User: My target is a domain-sized sequence from a bacterial copper resistance protein D domain-containing protein, and I have a minibinder for it.

Target: MPETLLKTLHLLSLFVWIGGMVFAHFFLRPSLAVLEPPQRLALMTAVLGRFFRAVTVAAPLAWLSGALLIGRAAQAVAASGGSLQLPLYWHLMAGGGTLMLAVYAWIRLVPYRALVAAVGQGNGPAGAAALARVRTAVAFNLGLGTAILLTALMRWPA

Starting binder: DREAIVILKIILAALEFYYDQDVNFLKELKKAKRKLKKKMREAEKKGEESEETKKKYEKKLKNLEENIKFVEKVKKILKKIIEKVKKIIEKIE

Predicted complex (target, then binder):
């Protein structure tokens, strides 16, 4: 698969995933103050539902394209007898991405389900608690994804 | 629940791909180890080794062996995680 195609898929997928987390965490969440509490929960539940459907597609594409890009570089260096630091770099990148996928799965299957249930029952306190758990886990993934991106752009020392 | 199964199967596919990449990495690391040992034997026969060069080769070999141990350990952990995820999917299905 051409390197340009892999880079394009990787960047577009990151636009959706990382960019969506940035928007939700830094722009949307603080702006909910203009709404009454029940409407805050209802809006966030709907927005997160749409966003998570996009992430279900974007996250695997980002992971696979990134893994193939790094794997090609690691195989080339290993074949030439290059730096022994590449196994560490590869595992940092792939392991970090895998952790992000696992955290996404947890968010989707645990606190987000609790949020949906609480909104459906009109349980404001349970909904607020569930939303807080989603927010914290999204912030963690955003931080992890940003660290992975910065590491990839800085090209780990050989 | 169908949604949970879909998400877990995506995780499983990513884990299995990761495992396969570690198998390939181990093959390349072991090949690099053999090449380095061959270089070290050839340099020793020629008598061209400075003390500094000899220490550099020995450090590279040690790092390579440590990396092989590390990747083998991660591969083993990934196998265990893959099996646990498969069991979870089976219980839901």
């Amino acid at each position: 698969m051409p390197e340009t195609l892999l880079k394009t898929l990787h960047l577009l997928s990151l636009f959706v995933w990382i960019g969506g987390m940035v928007f939700a965490h830094f722009f949307l969440r603080p702006s909910l103050a203009v709404l009454e509490p029940p409407q805050r929960l209802a809006l966030m539940t709907a927005v997160l539902g749409r966003f998570f459907r996009a992430v279900t597609v974007a996250a695997p594409l980002a992971w696979l394209s990134g893994a193939l890009l790094i794997g090609r570089a690691a195989q080339a260096v290993a074949a030439s007898g290059g730096s022994l630091q590449l196994p560490l770099y590869w595992h940092l990148m792939a392991g970090g991405g895998t952790l992000m996928l696992a955290v996404y799965a947890w968010i989707r299957l645990v606190p987000y389900r609790a949020l949906v249930a609480a909104v459906g029952q009109g349980n404001g306190p349970a909904g607020a608690a569930a939303l807080a758990r989603v927010r914290t886990a999204v912030a963690f993934n955003l931080g992890l994804g940003t660290a992975i991106l910065l590491t990839a752009l800085m090209r780990w020392p050989a | 629940d169908r949604e949970a199964i879909v998400i877990l199967k995506i995780i499983l596919a990513a884990l299995e791909f990761y495992y396969d990449q570690d198998v390939n990495f181990l093959k390349e690391l072991k090949k690099a180890k053999r090449k380095l040992k061959k270089k070290m034997r050839e340099a020793e026969k020629k008598g061209e080794e400075s003390e500094e060069t000899k220490k550099k080769y020995e450090k590279k070999l040690k790092n390579l062996e440590e990396n092989i141990k590390f990747v083998e350990k991660v591969k083993k952990i990934l196998k265990k995680i893959i099996e646990k995820v498969k069991k979870i999917i089976e219980k839901i299905e």

What is the site like?

Model: It is a largely hydrophobic, helical surface, with the target's W63, W90 and H91 near the middle and its basic R108 and R113 at one end. The binder lays its first helix along this surface, while its second helix meets the target's L84, P87 and H91. All structures and binding changes here are predicted, not measured.

User: What does F17N/F25V/V74T do?

Model: Computed binding goes down. Originally, binder F17 rests on target W63, L64 and A67, F25 on target A74 and W90, and V74 on target H91. The mutant has no reliable placement, but removing two aromatic rings plausibly costs hydrophobic packing. The starting sequence remains the working design.

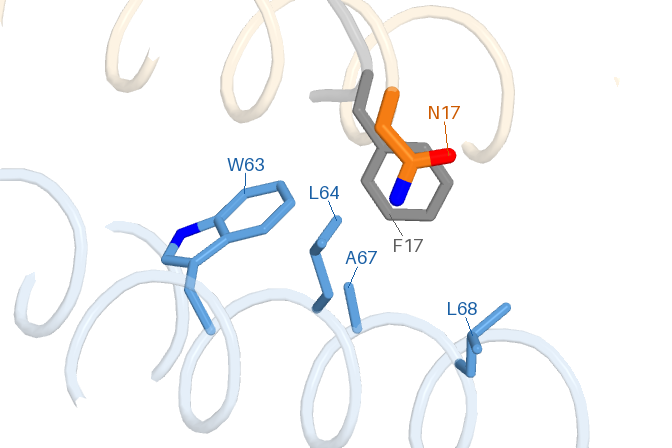
F17N beside target W63, L64, A67 and L68, with the old side chain gray, the new one orange and target residues blue. Throughout, dashed lines are the polar contacts of just the one model drawn; some don't hold up in repeat predictions, and the text doesn't count them.

User: And E3D/A4L/D22S?

Model: It sends computed binding sharply down, with no dependable pose. In the working design, E3 forms a salt bridge with target R108, A4 touches target L109, and D22 hydrogen-bonds to target H91. Shorter side chains at 3 and 22 may fall short of their partners, though the effects cannot be separated.

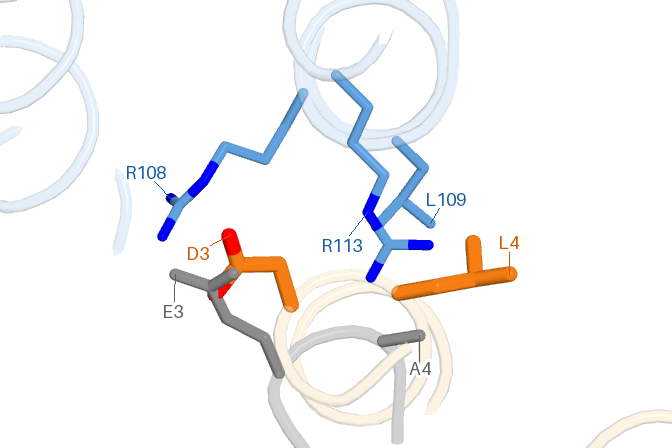
E3D/A4L overlaid on the earlier pose, near target R108, L109 and R113.

User: What about I10K/Y18I?

Model: Computed binding drops. Binder I10 normally covers target P60, while Y18 lies against target W63, H91, A94 and G95. The new contacts are uncertain, but lysine brings charge to a nonpolar spot, and isoleucine lacks tyrosine's broad ring.

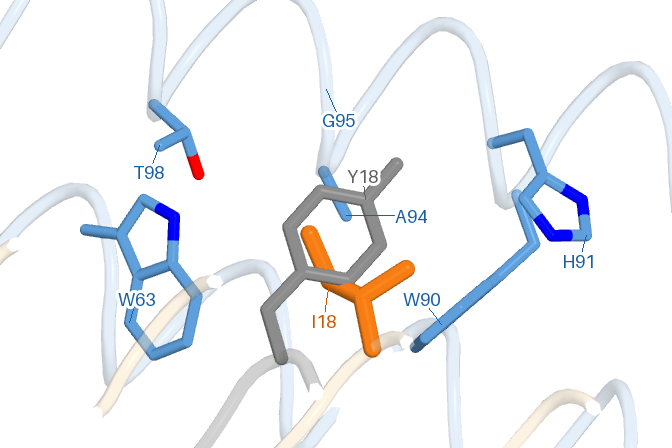
Y18I among target W63, W90, H91, A94, G95 and T98.

User: How does Q21L/N67R fare?

Model: This mutant lowers computed binding and cannot be placed with confidence. Beforehand, binder Q21 leans on target W90, and N67, on the second helix, touches target P87 and hydrogen-bonds to the backbone of target L84. A long, charged arginine may fit poorly there.

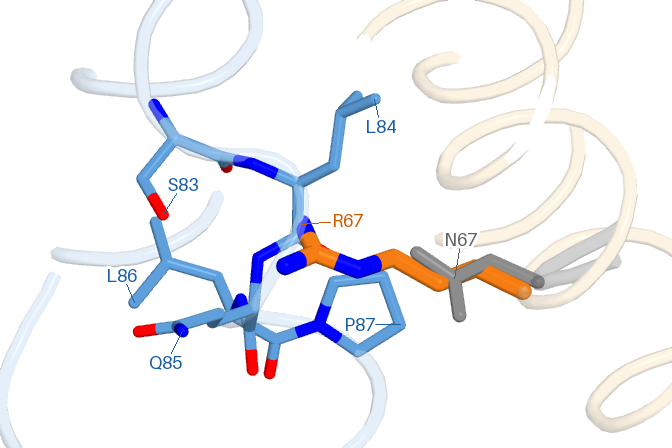
N67R overlaid on the earlier pose, beside target S83 through P87.

User: What happens with F17W/V74T?

Model: Computed binding falls steeply, and no trustworthy pose emerges. Tryptophan enlarges the ring that sits on target W63, L64 and A67, while threonine puts a hydroxyl where valine meets target H91. Either could be responsible.

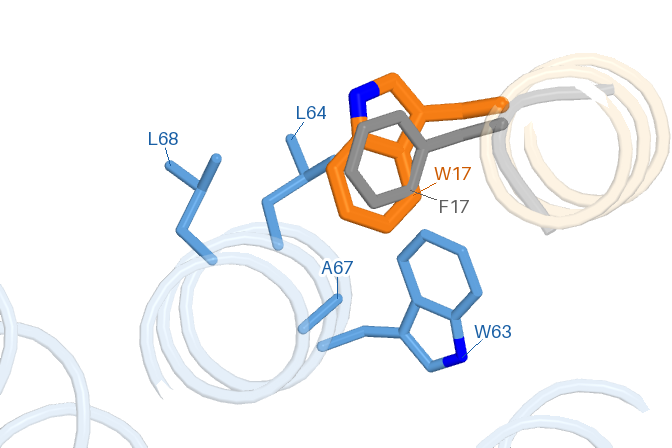
F17W with target W63, L64, A67 and L68.

User: And A4Y/L29I/V71T?

Model: Computed binding is essentially unchanged, so the working design stays. Binder Y4 keeps target L109 and adds R113, I29 loses the leucine's contact with target P87, and T71 meets target H91 as valine does. Elsewhere, binder Y18 gains target W90, but D22 and N63 stop packing against target H91 and L84, respectively. Gains and losses may cancel.

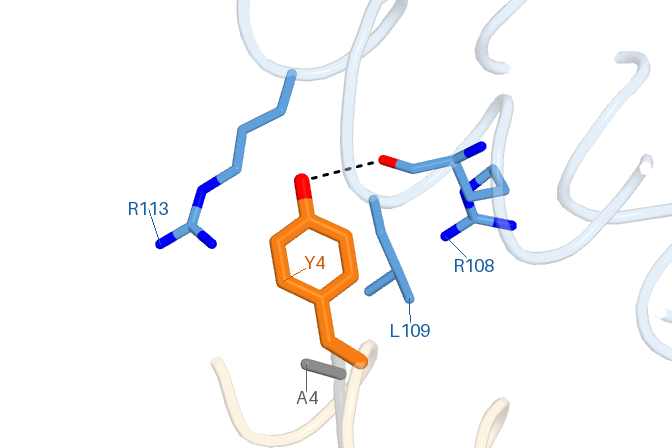
A4Y near target R108, L109 and R113.

User: What does I7L/E28T/N67M give?

Model: Computed binding goes up, and this becomes the working design. Binder L7 retains target A105, R108 and L109 and also reaches Y104. T28 keeps target A78, adds A79 and hydrogen-bonds to target Q75. M67 trades the backbone hydrogen bond for packing against target L84, still touching P87. Binder L15 also meets target T98, and Y18 gains target W90 and a hydrogen bond to H91's backbone. A closer fit along the site seems likely, but no single mutation can take the credit.

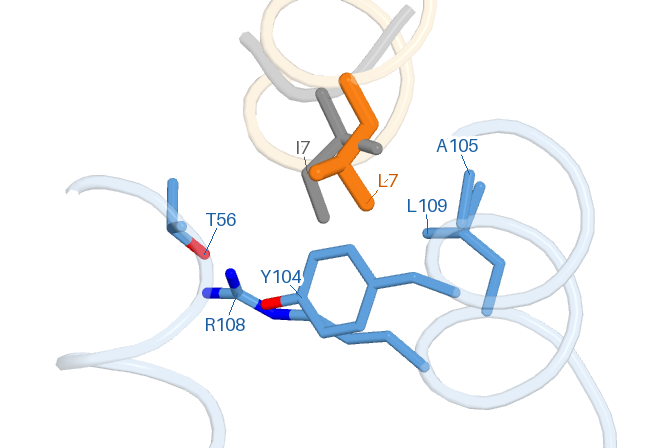
I7L among target T56, Y104, A105, R108 and L109.

User: From there, what about F17W/F70Y?

Model: There is a large drop in computed binding. In the working design, F17 touches target W63, A67 and L68, and F70 touches target L88 and H91. Both substitutions stay aromatic but add bulk and a polar group. Without a credible pose, the cause remains open.

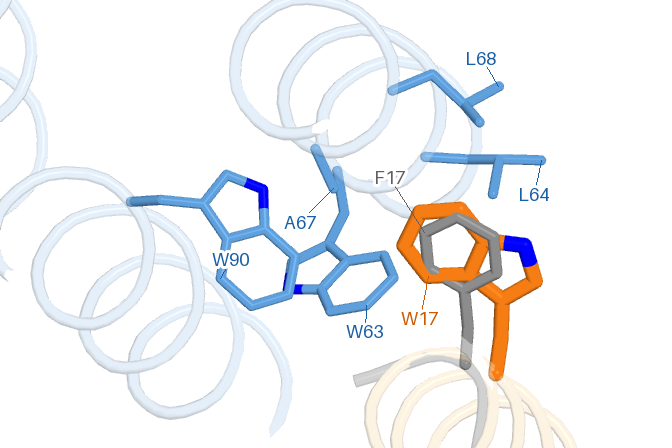
F17W beside target W63, L64, A67, L68 and W90.

User: And D1Q/A4R/F70Y?

Model: Computed binding goes far down, again with an unresolved placement. Glutamine removes the charge that pairs binder D1 with target R113, and arginine replaces the alanine on target L109, near the target's own arginines. Repulsion is plausible, although F70Y, shared with the previous mutant, may contribute.

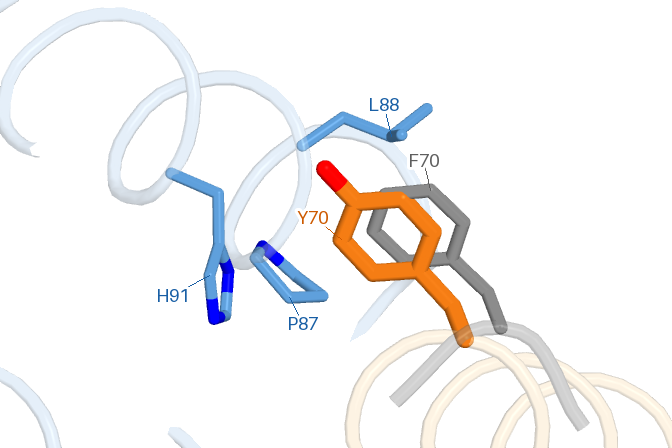
F70Y near target P87, L88 and H91.

User: How about A14Y/E66Y/V74Q?

Model: It cuts computed binding heavily and leaves the pose uncertain. Binder A14 sits against target W63, where tyrosine may lack room, and glutamine makes the side chain facing target H91 polar. Binder E66 has no lasting target contact to lose.

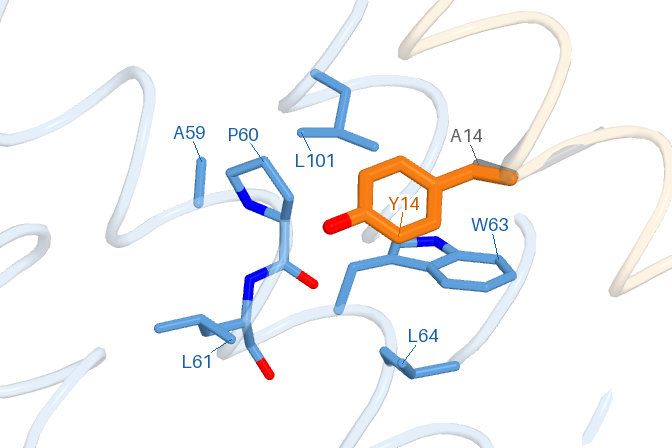
A14Y overlaid on the earlier pose, near target P60, W63, L64 and L101.

User: What comes of E3Y/Y18L/F25Q?

Model: Computed binding goes down a long way. Binder Y3 still touches target R108 but cannot form glutamate's salt bridges to R108 and R113. L18 meets target W63 and W90, giving up H91, A94, G95 and the backbone hydrogen bond. Q25 only grazes the area around target A74, W90 and H91 that phenylalanine covers. Both charge pairing and aromatic packing appear to suffer.

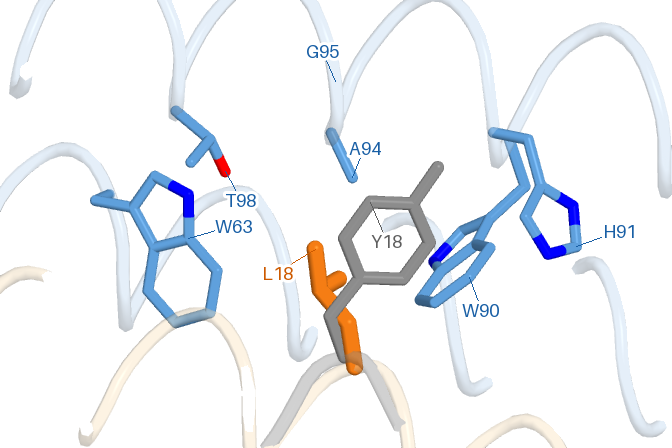
Y18L among target W63, W90, H91, A94, G95 and T98.

User: And L7A/F17W/Y18M?

Model: Computed binding declines. Binder A7 merely brushes target A105 and L109, W17 keeps target W63 and A67 but not L68, and M18 keeps target A94 and G95 but not W90 or H91. New contacts with target A78, G82 and L84 accompany lost packing at P60, R108 and L109, suggesting that the start of the binder's first helix loosens.

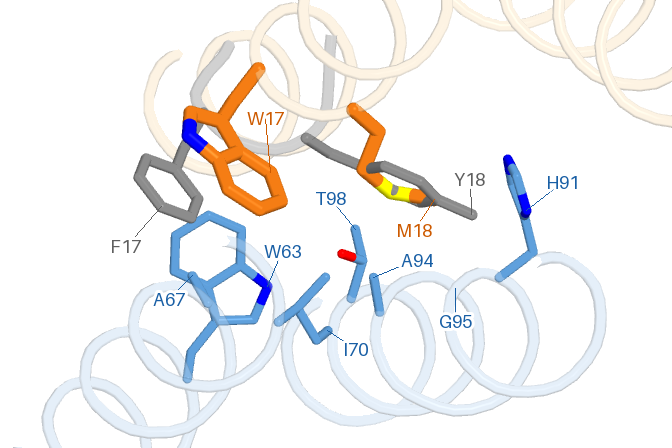
Y18M/F17W with target W63, A67, H91, A94 and G95.

User: What does Y18W/E66A do?

Model: Computed binding rises sharply, making this the working design. Binder W18 holds tyrosine's packing partners, target W90, H91, A94 and G95, and adds W63. The hydrogen bond to the H91 backbone disappears, as does binder L15's contact with target T98. The larger indole probably fills the space between the target's aromatic residues better. Binder position 66 has no stable target contact before or after, so Y18W is the likelier cause, though it is not tested alone.

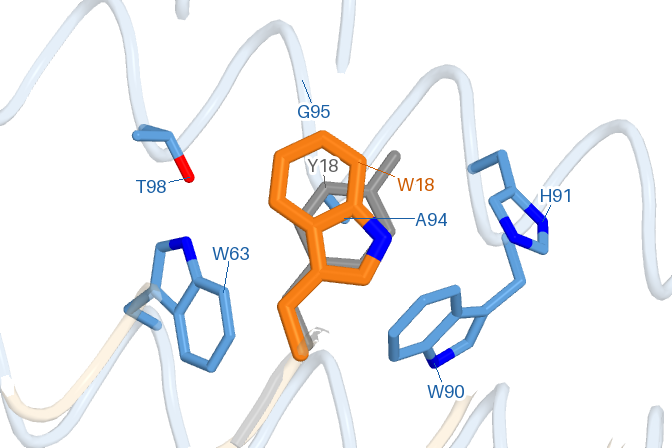
Y18W among target W63, W90, H91, A94, G95 and T98.

User: How does I11L/Q21M compare?

Model: Computed binding moves down. Binder residue 11 switches from target L101 to A102, while M21 stays on target W90. Binder L15 regains target T98, but T28 loses its hydrogen bond to target Q75. That loss may matter, though these modest shifts do not clearly explain the result.

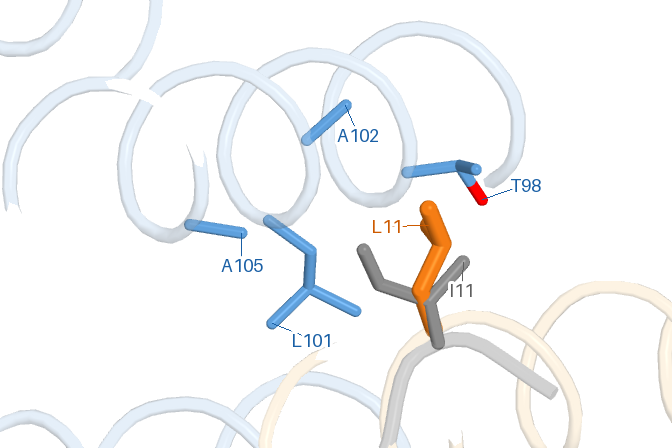
I11L near target T98, L101, A102 and A105.

User: And V6L/W18L?

Model: Computed binding plunges. Binder residue 6 only skims target T56 either way. L18 keeps target W63 and W90 but loses H91, A94 and G95, and binder T28's hydrogen bond to target Q75 also goes. Leucine seems too small to span the surface that tryptophan covers.

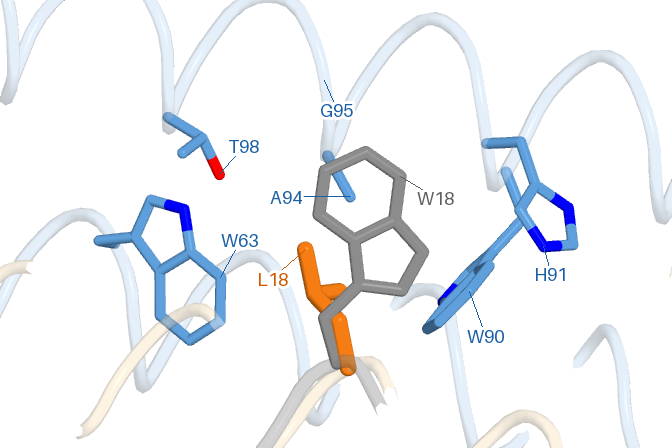
W18L among target W63, W90, H91, A94, G95 and T98.

User: What about I10L/T28F?

Model: The mutant shows much lower computed binding. Binder L10 still covers target P60, but F28 abandons target Q75, A78 and A79 for L84. Binder M67 loses that same leucine, and W18 and F25 both lose target W90. The bulky phenylalanine may shift how the binder sits.

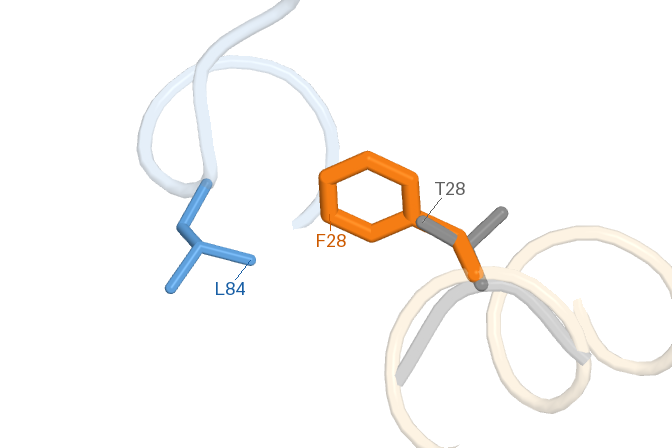
T28F beside target L84, with the old binder overlaid on the new pose.

User: And A4Y/F17L/L64A?

Model: Computed binding goes down markedly. Binder Y4 stays on target L109, but L17 retains only target W63, losing the target's L64, A67 and L68. On the binder's second helix, A64 hardly reaches target L84, which leucine packs against. A new hydrogen bond from binder Q21 to the backbone of target G71 apparently cannot offset the lost hydrophobic contact.

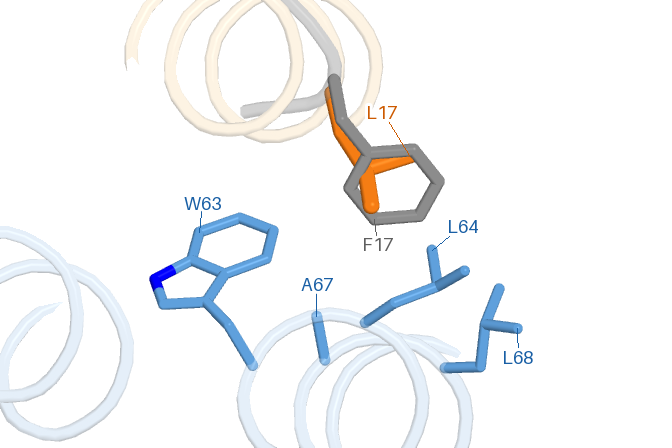
F17L with target W63, L64, A67 and L68.

User: Which design comes out best overall?

Model: The one carrying I7L/Y18W/E28T/E66A/N67M. Its computed binding is far above the start's, and its interface is predicted with confidence.

Final binder: DREAIVLLKIILAALEFWYDQDVNFLKTLKKAKRKLKKKMREAEKKGEESEETKKKYEKKLKNLEAMIKFVEKVKKILKKIIEKVKKIIEKIE

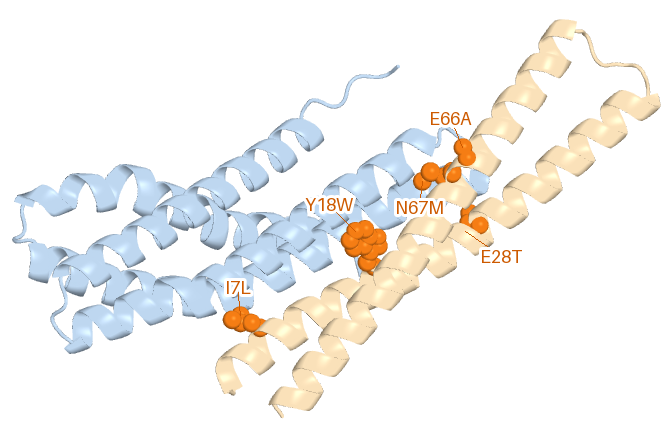
The final complex, with the target pale blue, the binder pale orange and side chains that differ from the start as orange spheres.

User: So what does this target want from a binder?

Model: The predictions favor an aromatic core on the binder's first helix: tryptophan at 18 spanning target W63, W90 and H91, with phenylalanines at 17 and 25. Around it, they favor leucine at 7 near target Y104, a small residue at 14, and threonine at 28 to hydrogen-bond with target Q75. Acidic residues at binder positions 1 and 3 complement target R108 and R113, and aspartate at 22 pairs with target H91. On the second helix, the binder's nonpolar L64, M67, F70 and V74 cover target L84, P87, L88 and H91.

They disfavor mutants that strip the core rings, enlarge 17 to tryptophan, put bulk at 14 or 28, remove the N-terminal acidic side chains, or add polarity at 70 or 74. Because every mutant combines mutations, each single-position preference is an inference, best supported at 18.